Nanobody mutants against a Rhodococcus antitoxin-domain protein

A glutamate projects from one of the target's helices, and the starting nanobody gathers around it, with an arginine pairing with its charge and a threonine and a valine resting against it. The target is an antitoxin Xre/MbcA/ParS-like toxin-binding domain-containing protein from Rhodococcus. Structures and outcomes alike are computed, so each verdict comes from a predicted interface rather than an experiment.

Target sequence: MVDTIGTAGDDRGMSTAEKDFEVMAHRLVEASGAPDERDLAYARAGLDGIVNGLKARRAWSEHVGDILTPSEALAVAGWTRAALSKAVREHRVLRLTGGNGKYGYAAAGFTDVRPAKPILGIQQVLRVWADVDPQGWSTVAWLAAEQPELGGRTPRRALLDGDVPVVARAARAAASRLAA

Starting nanobody: EVQLVESGGRLVRTGGSLRLSCAASGYTGSILRGGWFRQAPGKEREVVAAITRAFGVTYYADSVKGRFTISRDNAKNTVYLQMNSLKPEDTAVYYCARSQAIFFDEDDPSDIDYWGQGTQVTVSS

Computed backbone of the complex, before any changes:
């Protein structure tokens, strides 16, 4: 991962994070030998894409709700680590996988009160999506997006209203469109 | 952009109590966690307490457990730190902190996206 630290036109305003990235970029360039302008342009374009992706991912909570760390998920559910792992395998909780391989847990998959429980009926949704969306990001986006077939409700809202069969049918239809 | 304003730091006697507050202004929709760090002279900045937006899950440093309570008021975009049974070793500049990180370590300052200017807490013998 290389960041040709674009000192934005005013380099006196660089944040600590930008300075750290500049140091990392220097070390990567030095390790790769004497890079020319083409090598640096290639690295910059790649890094811009990564930066933009990180920015978009940090904005996801506005659309999909909060994301819990593993320790936070254990705390809200009152579970052991083994129970959480089992819940993931059994499709009872929505685990998100980051680009760095770390896990997060969608708060949207839990009830709103503590101890939090998986939303009733969510297993039927998560089973259908597991093969087509192993990292979970399309699934959580679908749960949070208003659906015409649910009367404009989100699938999460409809599950909370108790309309599990309707949501399960909508989940199957949406997953089939994603797999196509 | 997010701005954080702390208030409530002052001089108190050992055994006393203080309440710090931190109001956030600006767009906060992507912020998932809030908290407090502190820095005593000559020491590194250390986590004191943190709280998640969802469910209000709290974290406390061992040195303050049972004495400090973090809480939030989402309607006011404000996080509070109630500090009871204060000791001279609690003397520090206290910093409000907010994070939008999805993959977060509560004691790692590099996961903090926004810092306040700091408020001084001094606990006299």
């Amino acid at each position: 991962m290389v960041d040709t630290i674009g000192t934005a036109g005013d380099d006196r305003g660089m944040s600590t994070a930008e300075k750290d990235f500049e140091v990392m970029a220097h070390r990567l360039v030095e390790a790769s030998g004497a890079p020319d302008e083409r090598d640096l342009a290639y690295a910059r374009a790649g890094l811009d894409g990564i930066v933009n992706g990180l920015k978009a991912r940090r904005a996801w909570s506005e659309h999909v709700g909060d994301i819990l760390t593993p320790s936070e998920a254990l705390a809200v559910a009152g579970w052991t680590r083994a129970a959480l792992s089992k819940a993931v395998r059994e499709h009872r909780v929505l685990r998100l996988t980051g680009g760095n391989g770390k896990y997060g847990y969608a708060a949207a998959g839990f009830t709103d009160v503590r101890p939090a429980k998986p939303i009733l009926g969510i297993q039927q949704v998560l089973r259908v999506w597991a093969d087509v969306d192993p990292q979970g990001w399309s699934t959580v986006a679908w749960l949070a997006a208003e659906q015409p077939e649910l009367g404009g409700r989100t699938p999460r809202r409809a599950l909370l209203d108790g309309d599990v069969p309707v949501v399960a049918r909508a989940a199957r239809a949406a997953a089939s469109r994603l797999a196509a | 952009e997010v701005q954080l304003v702390e208030s409530g730091g002052r001089l108190v006697r050992t055994g006393g109590s203080l309440r710090l507050s931190c109001a956030a202004s600006g767009y906060t929709g992507s912020i998932l966690r809030g908290g407090w760090f502190r820095q005593a002279p000559g020491k590194e900045r250390e986590v004191v307490a943190a709280i998640t937006r969802a469910f209000g899950v709290t974290y406390y440093a061992d040195s303050v457990k049972g004495r400090f309570t973090i809480s939030r008021d989402n309607a006011k975009n404000t996080v509070y730190l109630q500090m009871n049974s204060l000791k001279p070793e609690d003397t520090a500049v206290y910093y409000c902190a907010r994070s939008q990180a999805i993959f977060f370590d509560e004691d790692d300052p590099s996961d903090i996206d926004y810092w306040g200017q700091g408020t001084q807490v001094t606990v006299s013998s």

Numbering runs sequentially along each chain, with no antibody scheme, which makes that glutamate target Glu72. Residues belong to the binder unless assigned to the target, and the starting design is the initial running best.

Leu32Arg + Ile102Leu is predicted to improve binding. In CDR1, Leu32 lies against target Ser61 and Asp66, a polar setting for a hydrocarbon, whereas Arg32 hydrogen-bonds to the backbone of target Ser61 and Gly65, where a helix runs into a loop. In CDR3, Leu102 keeps the isoleucine's contacts with target Ile67 and Trp137, and neighboring Phe103 picks up target Leu96 and Gly104. Either the polar match or the repacking could be responsible, and both mutations are carried forward.

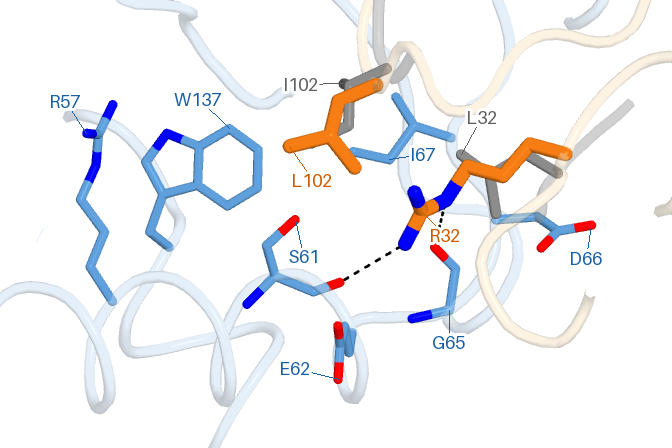
Leu32Arg and Ile102Leu near target Ser61, Gly65, Asp66, Ile67 and Trp137, with old side chains gray, new ones orange and target residues blue. These views use one predicted model apiece and draw its polar contacts as dashes; only those that persist from model to model count as bonds in the text.

Arg33His + Glu106Tyr badly underperforms the running best in silico. Arg33, in CDR1, forms the salt bridge with target Glu72 and hydrogen-bonds to the backbone of target Ile67, while Glu106, in CDR3, holds a like charge near that same glutamate. The mutant cannot be placed reliably on the target. A shorter, mostly neutral histidine probably cannot do the arginine's work, though this pair alone cannot apportion the loss.

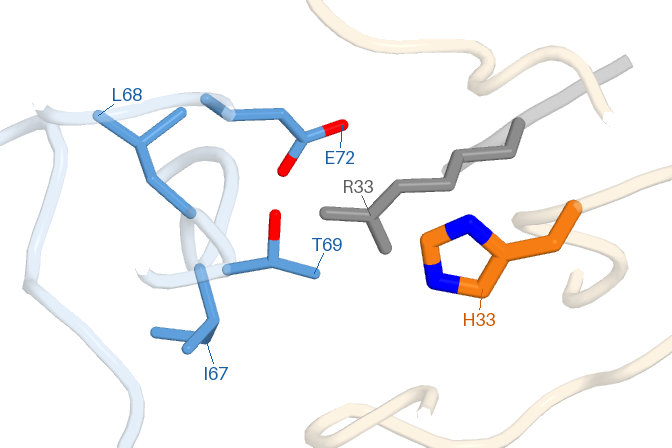
Arg33His beside target Ile67, Leu68, Thr69 and Glu72.

Arg33Thr + Phe103Tyr is predicted to be strongly deleterious, and no dependable complex emerges. Threonine has neither the reach nor the charge to bridge to target Glu72. Phe103 lies across target strand residues Leu96, Gly98, Lys102, Tyr103 and Gly104 and meets target Trp137, a broad contact that may leave little room for a hydroxyl. Either change could be costly.

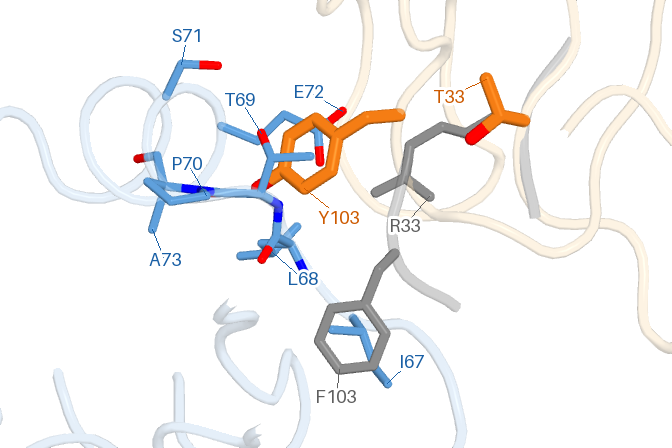
Arg33Thr and Phe103Tyr, with the mutant laid onto the earlier pose, near target Ile67 through Ala73.

With Arg53Lys alone, the nanobody is predicted to bind far more weakly. Arg53, in CDR2, rests against target Asp66 and forms a salt bridge with it; with lysine, the binding mode becomes uncertain. Since the charge is conserved, the likely requirement is the flat guanidinium group, which can engage a carboxylate in a geometry that an amine cannot copy.

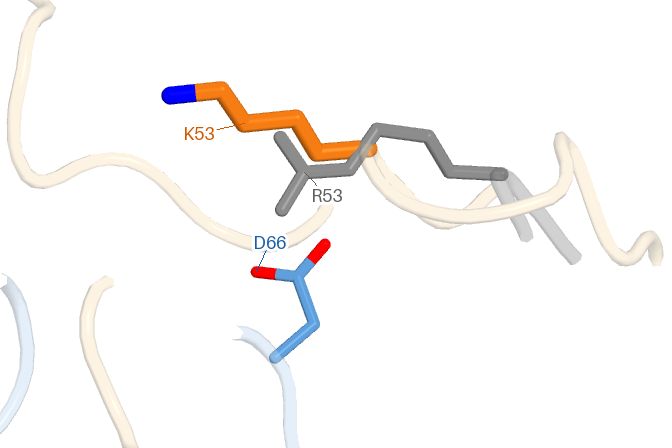
Arg53Lys next to target Asp66.

Gly56Glu + Asp105Gln outperforms the running best in silico. Position 56, in CDR2, only grazes target Arg114 before and after. In CDR3, Asp105 brushes target Lys102, and Gln105 has no persistent partner in this model. Elsewhere, Tyr27 regains packing against target Glu62 and Arg32 adds a hydrogen bond to target Ser61. The contacts at the mutated positions do not explain the gain, but both mutations stay.

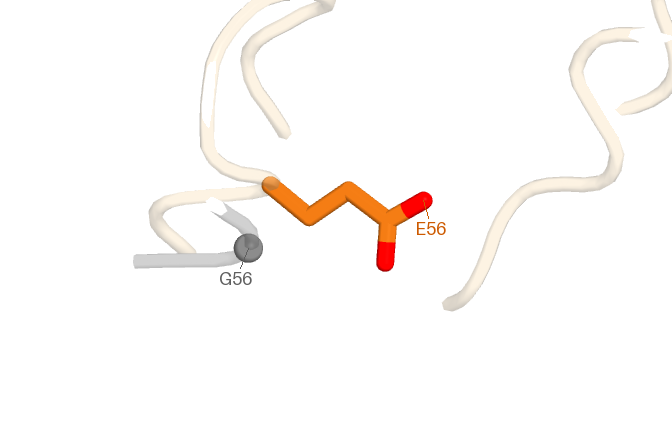
Gly56Glu, with no target residue close enough to be drawn.

Val57Trp is predicted to impair binding severely. Val57, in CDR2, sits against target Glu72, and the tryptophan mutant has no well-defined placement. A plausible reading is that an indole is too large here and crowds the glutamate on which Arg33 depends.

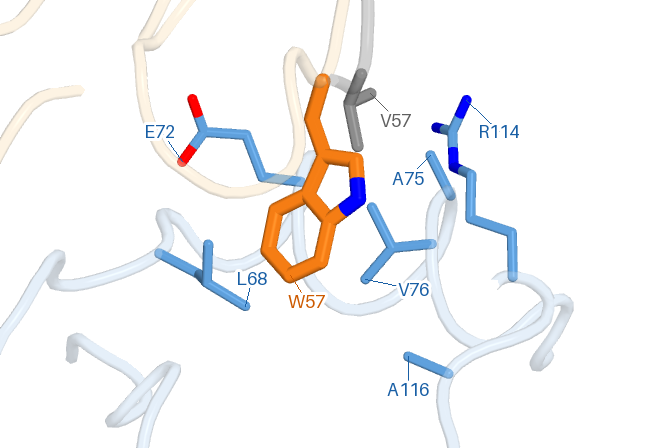
Val57Trp among target Leu68, Glu72, Ala75, Val76, Arg114 and Ala116.

For Tyr27Asn + Phe103Tyr, the prediction is weaker binding. Tyr27, in CDR1, leans on and hydrogen-bonds to target Glu62, which the shorter asparagine scarcely reaches. The binder's new Tyr103 keeps only a glancing contact with target Lys102 in place of the phenylalanine's broad footprint. The nanobody shifts, with Phe55 losing target Thr111 and Leu102 losing target Ile67. Both mutated positions give up contacts, so both may contribute.

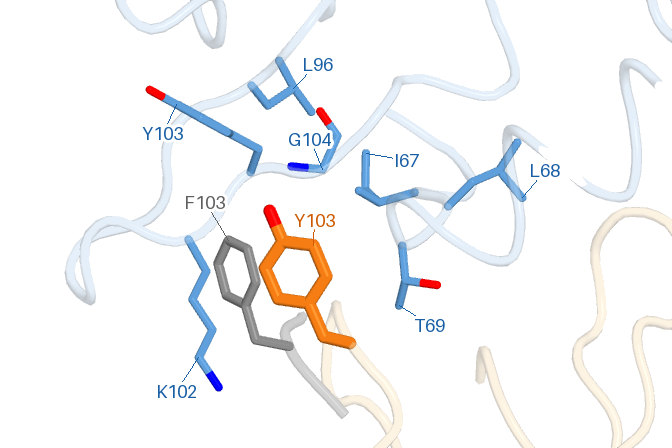
Phe103Tyr, with the old binder laid onto the new pose, near target Ile67, Leu96, Lys102, Tyr103 and Gly104.

Arg53Ser + Gln105Asp underperforms by a wide margin in silico. Ser53 has no lasting contact, so its salt bridge to target Asp66 is gone, although Asp105 forms one with target Lys102. In the shifted pose, Arg32 pairs with target Asp66 and releases the backbone of target Ser61, while Tyr27 leaves target Glu62. The new ion pairs apparently cannot make up for the original arrangement.

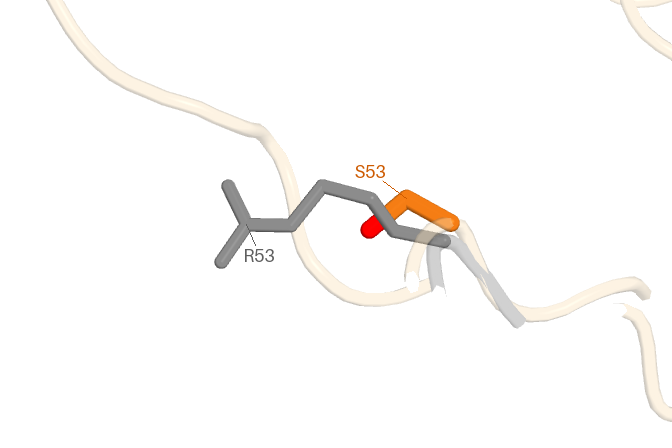
Arg53Ser, with the old binder laid onto the new pose and no target residue near enough to be drawn.

Glu106Tyr on its own is predicted to be beneficial. Where Glu106 puts a negative charge close to target Glu72, Tyr106 lies against that side chain and hydrogen-bonds to it. The gain probably comes from exchanging repulsion for a favorable contact, and the mutation joins the running best. It also points to histidine as the trouble in Arg33His + Glu106Tyr, although the background differs a little.

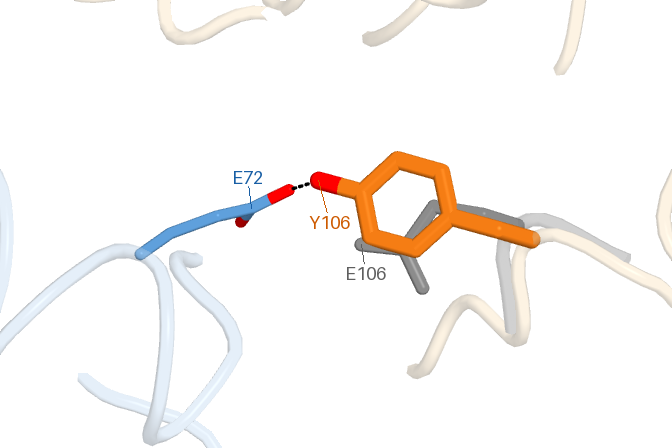
Glu106Tyr beside target Glu72, with the old binder laid onto the new pose.

The Arg32Met + Arg33Tyr mutant is predicted to bind much more weakly, and its orientation on the target is unresolved. Methionine cannot donate the side-chain hydrogen bonds that Arg32 offers target Ser61 and Gly65, and tyrosine cannot form a salt bridge with target Glu72. Removing both positive charges from this acidic patch is a likely cause.

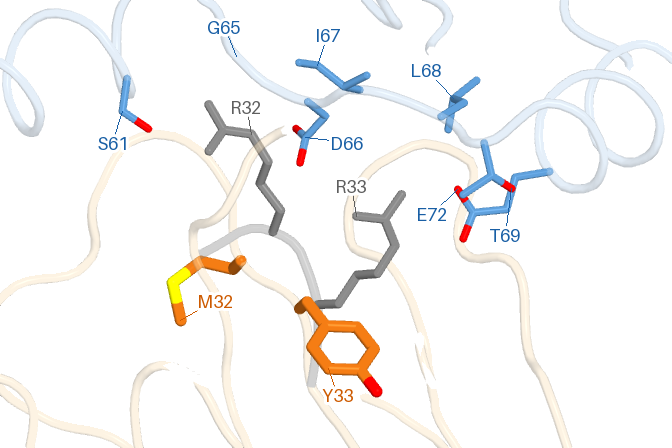
Arg32Met and Arg33Tyr, laid onto the earlier pose, near target Ser61, Gly65, Asp66, Ile67 and Glu72.

Gly29Ser + Arg33His is predicted to impair binding greatly. Gly29, in CDR1, only skims target Glu62, whereas Arg33 holds target Ile67 and Glu72. There is no trustworthy mutant structure to inspect. Histidine is again the natural suspect, but replacing glycine could also restrict the loop.

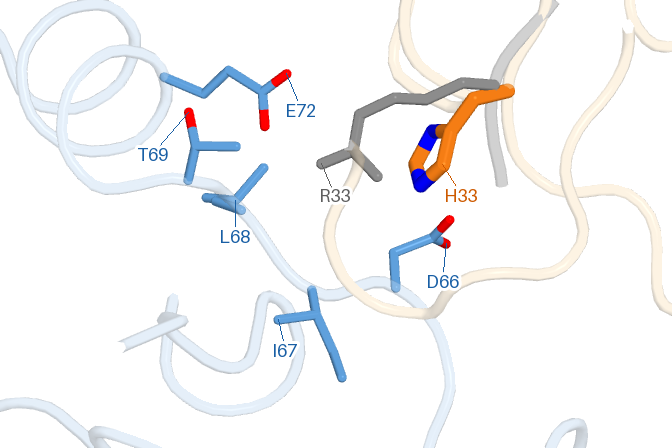
Arg33His, laid onto the earlier pose, beside target Asp66, Ile67, Leu68, Thr69 and Glu72.

Combining Ala54Tyr + Phe103Tyr is predicted to be highly deleterious, leaving no credible pose. Ala54, in CDR2, tucks against target Asp66, the partner of Arg53, where a large ring may not fit. The second mutation again alters the ring lying on the target's strands. Their effects cannot be separated.

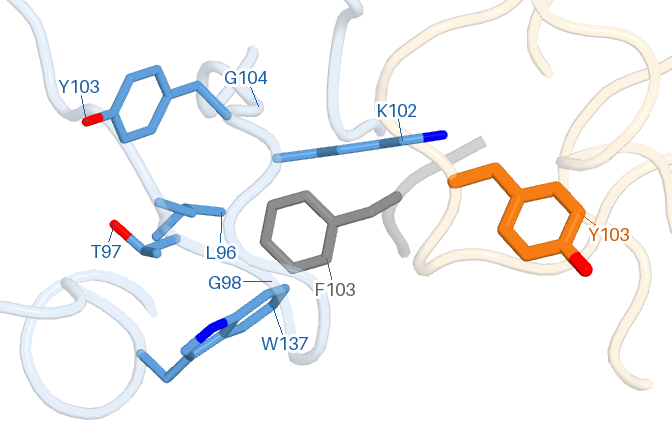
Phe103Tyr against target Leu96, Thr97, Gly98, Lys102, Tyr103, Gly104 and Trp137.

Leu102Tyr + Gln105Tyr underperforms in silico. In the running best, Leu102 nestles among target Trp60, Ile67 and Trp137, and Gln105 now hydrogen-bonds to target Lys102. Tyr102 exchanges target Trp60 for target Val64, while Tyr105 touches the lysine without the hydrogen bond. The pose moves, and Phe103 trades target Lys102 for target Ile67. The added bulk seems to be accommodated at the price of a poorer CDR3 fit.

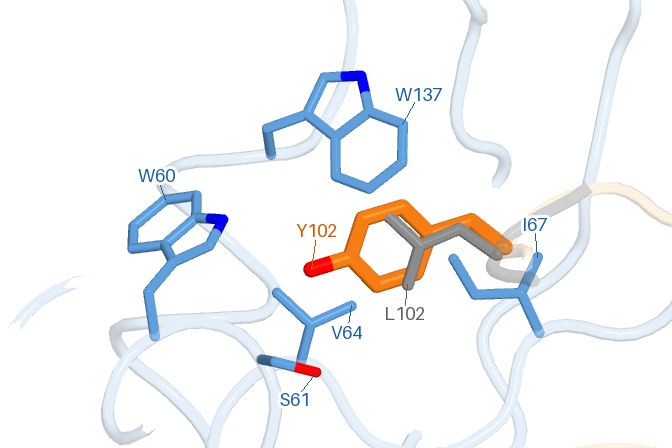
Leu102Tyr among target Trp60, Ser61, Val64, Ile67 and Trp137.

With Arg33Tyr + Leu102Val, predicted binding is far weaker, and the complex is too uncertain to read. Valine may fall short of the hydrophobic patch around target Trp60 and Trp137. However, losing the Arg33 salt bridge could account for the result, so this says little about valine itself.

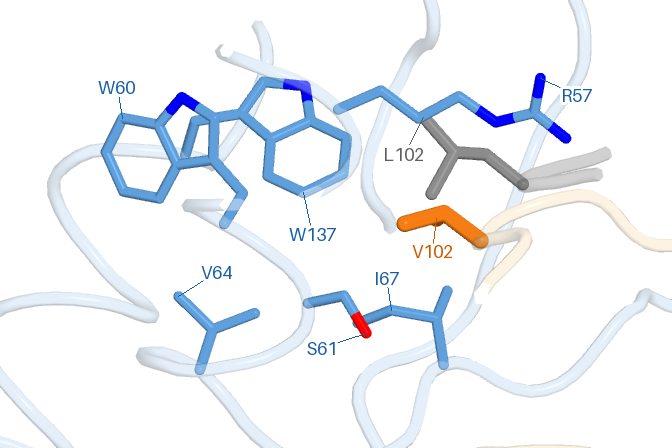
Leu102Val near target Arg57, Trp60, Val64, Ile67 and Trp137.

Arg33Tyr + Gln105Asp also underperforms heavily in silico, without settling into a reliable pose. Aspartate could in principle turn the glutamine's hydrogen bond with target Lys102 into a salt bridge, but any such benefit appears too small to offset removing the arginine from target Glu72.

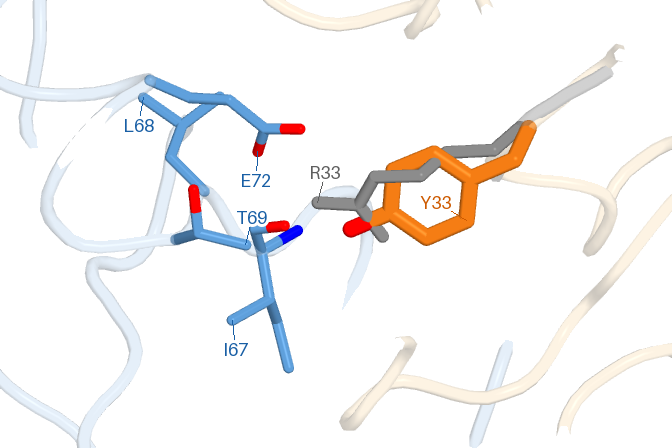
Arg33Tyr, laid onto the earlier pose, beside target Ile67, Leu68, Thr69 and Glu72.

Arg32Leu + Arg33His is predicted to be severely deleterious. It restores the starting leucine, whose side chain cannot hydrogen-bond to target Ser61 or Gly65, and removes the charged partner of target Glu72. The mutant's contacts cannot be assigned, but CDR1 presumably loses much of its polar grip.

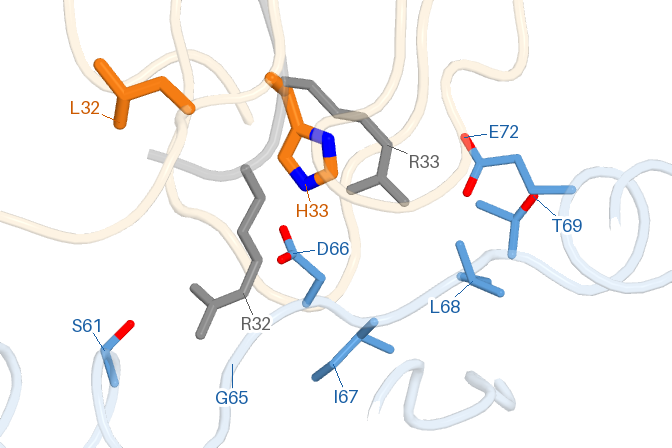
Arg32Leu and Arg33His, laid onto the earlier pose, near target Ser61, Gly65, Ile67 and Glu72.

Arg32Asp + Arg33Tyr is predicted to impair binding sharply, again with no convincing placement. Besides removing both arginines, it introduces a carboxylate near target Asp66 and the backbone that Arg32 engages. Repulsion may add to the damage, though neutral replacements at 32 also fare very poorly when Arg33 changes with them.

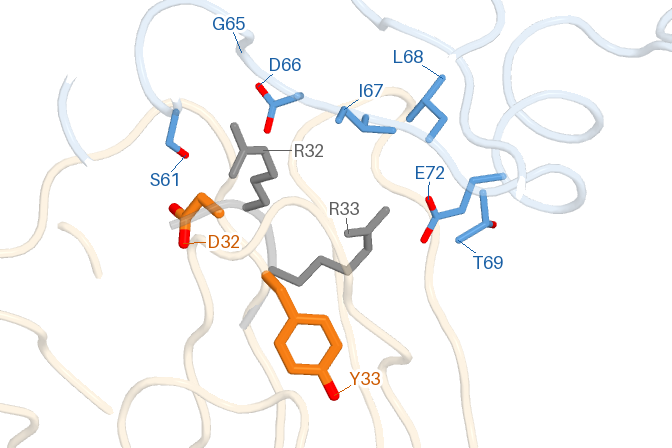
Arg32Asp and Arg33Tyr, laid onto the earlier pose, near target Ser61, Gly65, Asp66, Ile67 and Glu72.

Tyr27His + Arg32His is predicted to bind more weakly. His27 keeps none of the tyrosine's contacts with target Arg58 and Glu62. His32 stays engaged, hydrogen-bonding to target Ser61 and Asp66, but lacks the arginine's backbone bonds, and Ser30 loses its hydrogen bond to target Ser61. A looser hold on this helix probably explains the decline, which may be milder than in the other CDR1 pairs because Arg33 remains.

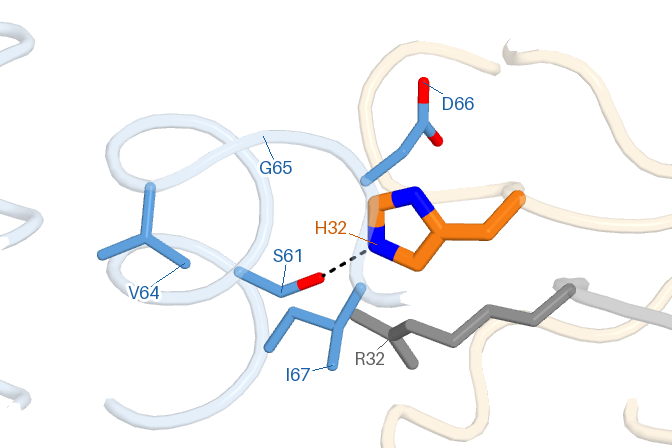
Arg32His beside target Ser61, Val64, Gly65, Asp66 and Ile67.

The overall best carries Leu32Arg + Gly56Glu + Ile102Leu + Asp105Gln + Glu106Tyr. It far outperforms the starting nanobody in silico, and its interface is modelled with confidence.

Final sequence: EVQLVESGGRLVRTGGSLRLSCAASGYTGSIRRGGWFRQAPGKEREVVAAITRAFEVTYYADSVKGRFTISRDNAKNTVYLQMNSLKPEDTAVYYCARSQALFFQYDDPSDIDYWGQGTQVTVSS

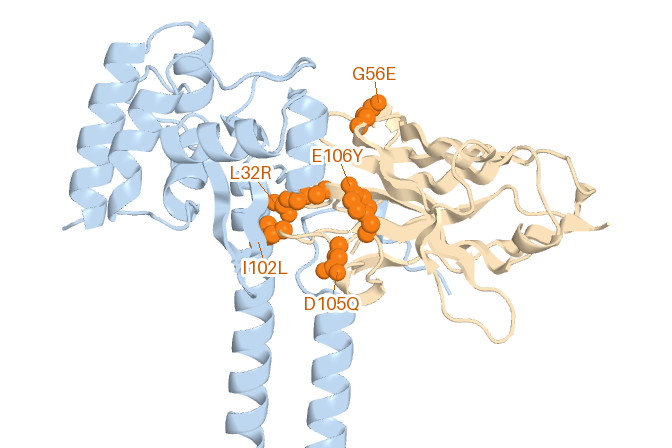
The whole final complex, with the target pale blue, the binder pale orange and side chains that differ from the start as orange spheres.

The predictions favor a binder that meets the target's acidic stretch with arginines: Arg33 for target Glu72 and the backbone of target Ile67, Arg53 for target Asp66, and Arg32 for target Ser61 and Gly65. At 53, even lysine is a poor substitute. Every mutant lacking Arg33 falls far behind, although each carries a second mutation. Around target Glu72, the preference is for a compact valine at 57 and a neutral, hydrogen-bonding tyrosine at 106.

The favored packing comes from Leu102 against target Trp60, Ile67 and Trp137, Phe103 across the target's strands, and Tyr27 against target Arg58 and Glu62, though the evidence for each comes from paired mutations. Phe55, never varied, contacts target Leu68, Val76 and the loop around target Arg114. Glu56 and Gln105 help as a pair, for no clear structural reason. The predictions argue against replacing the interface arginines, putting tryptophan at 57 or leaving an acid at 106, and, more tentatively, against extra bulk at 54 or 102, a smaller side chain at 27 or a hydroxyl on Phe103.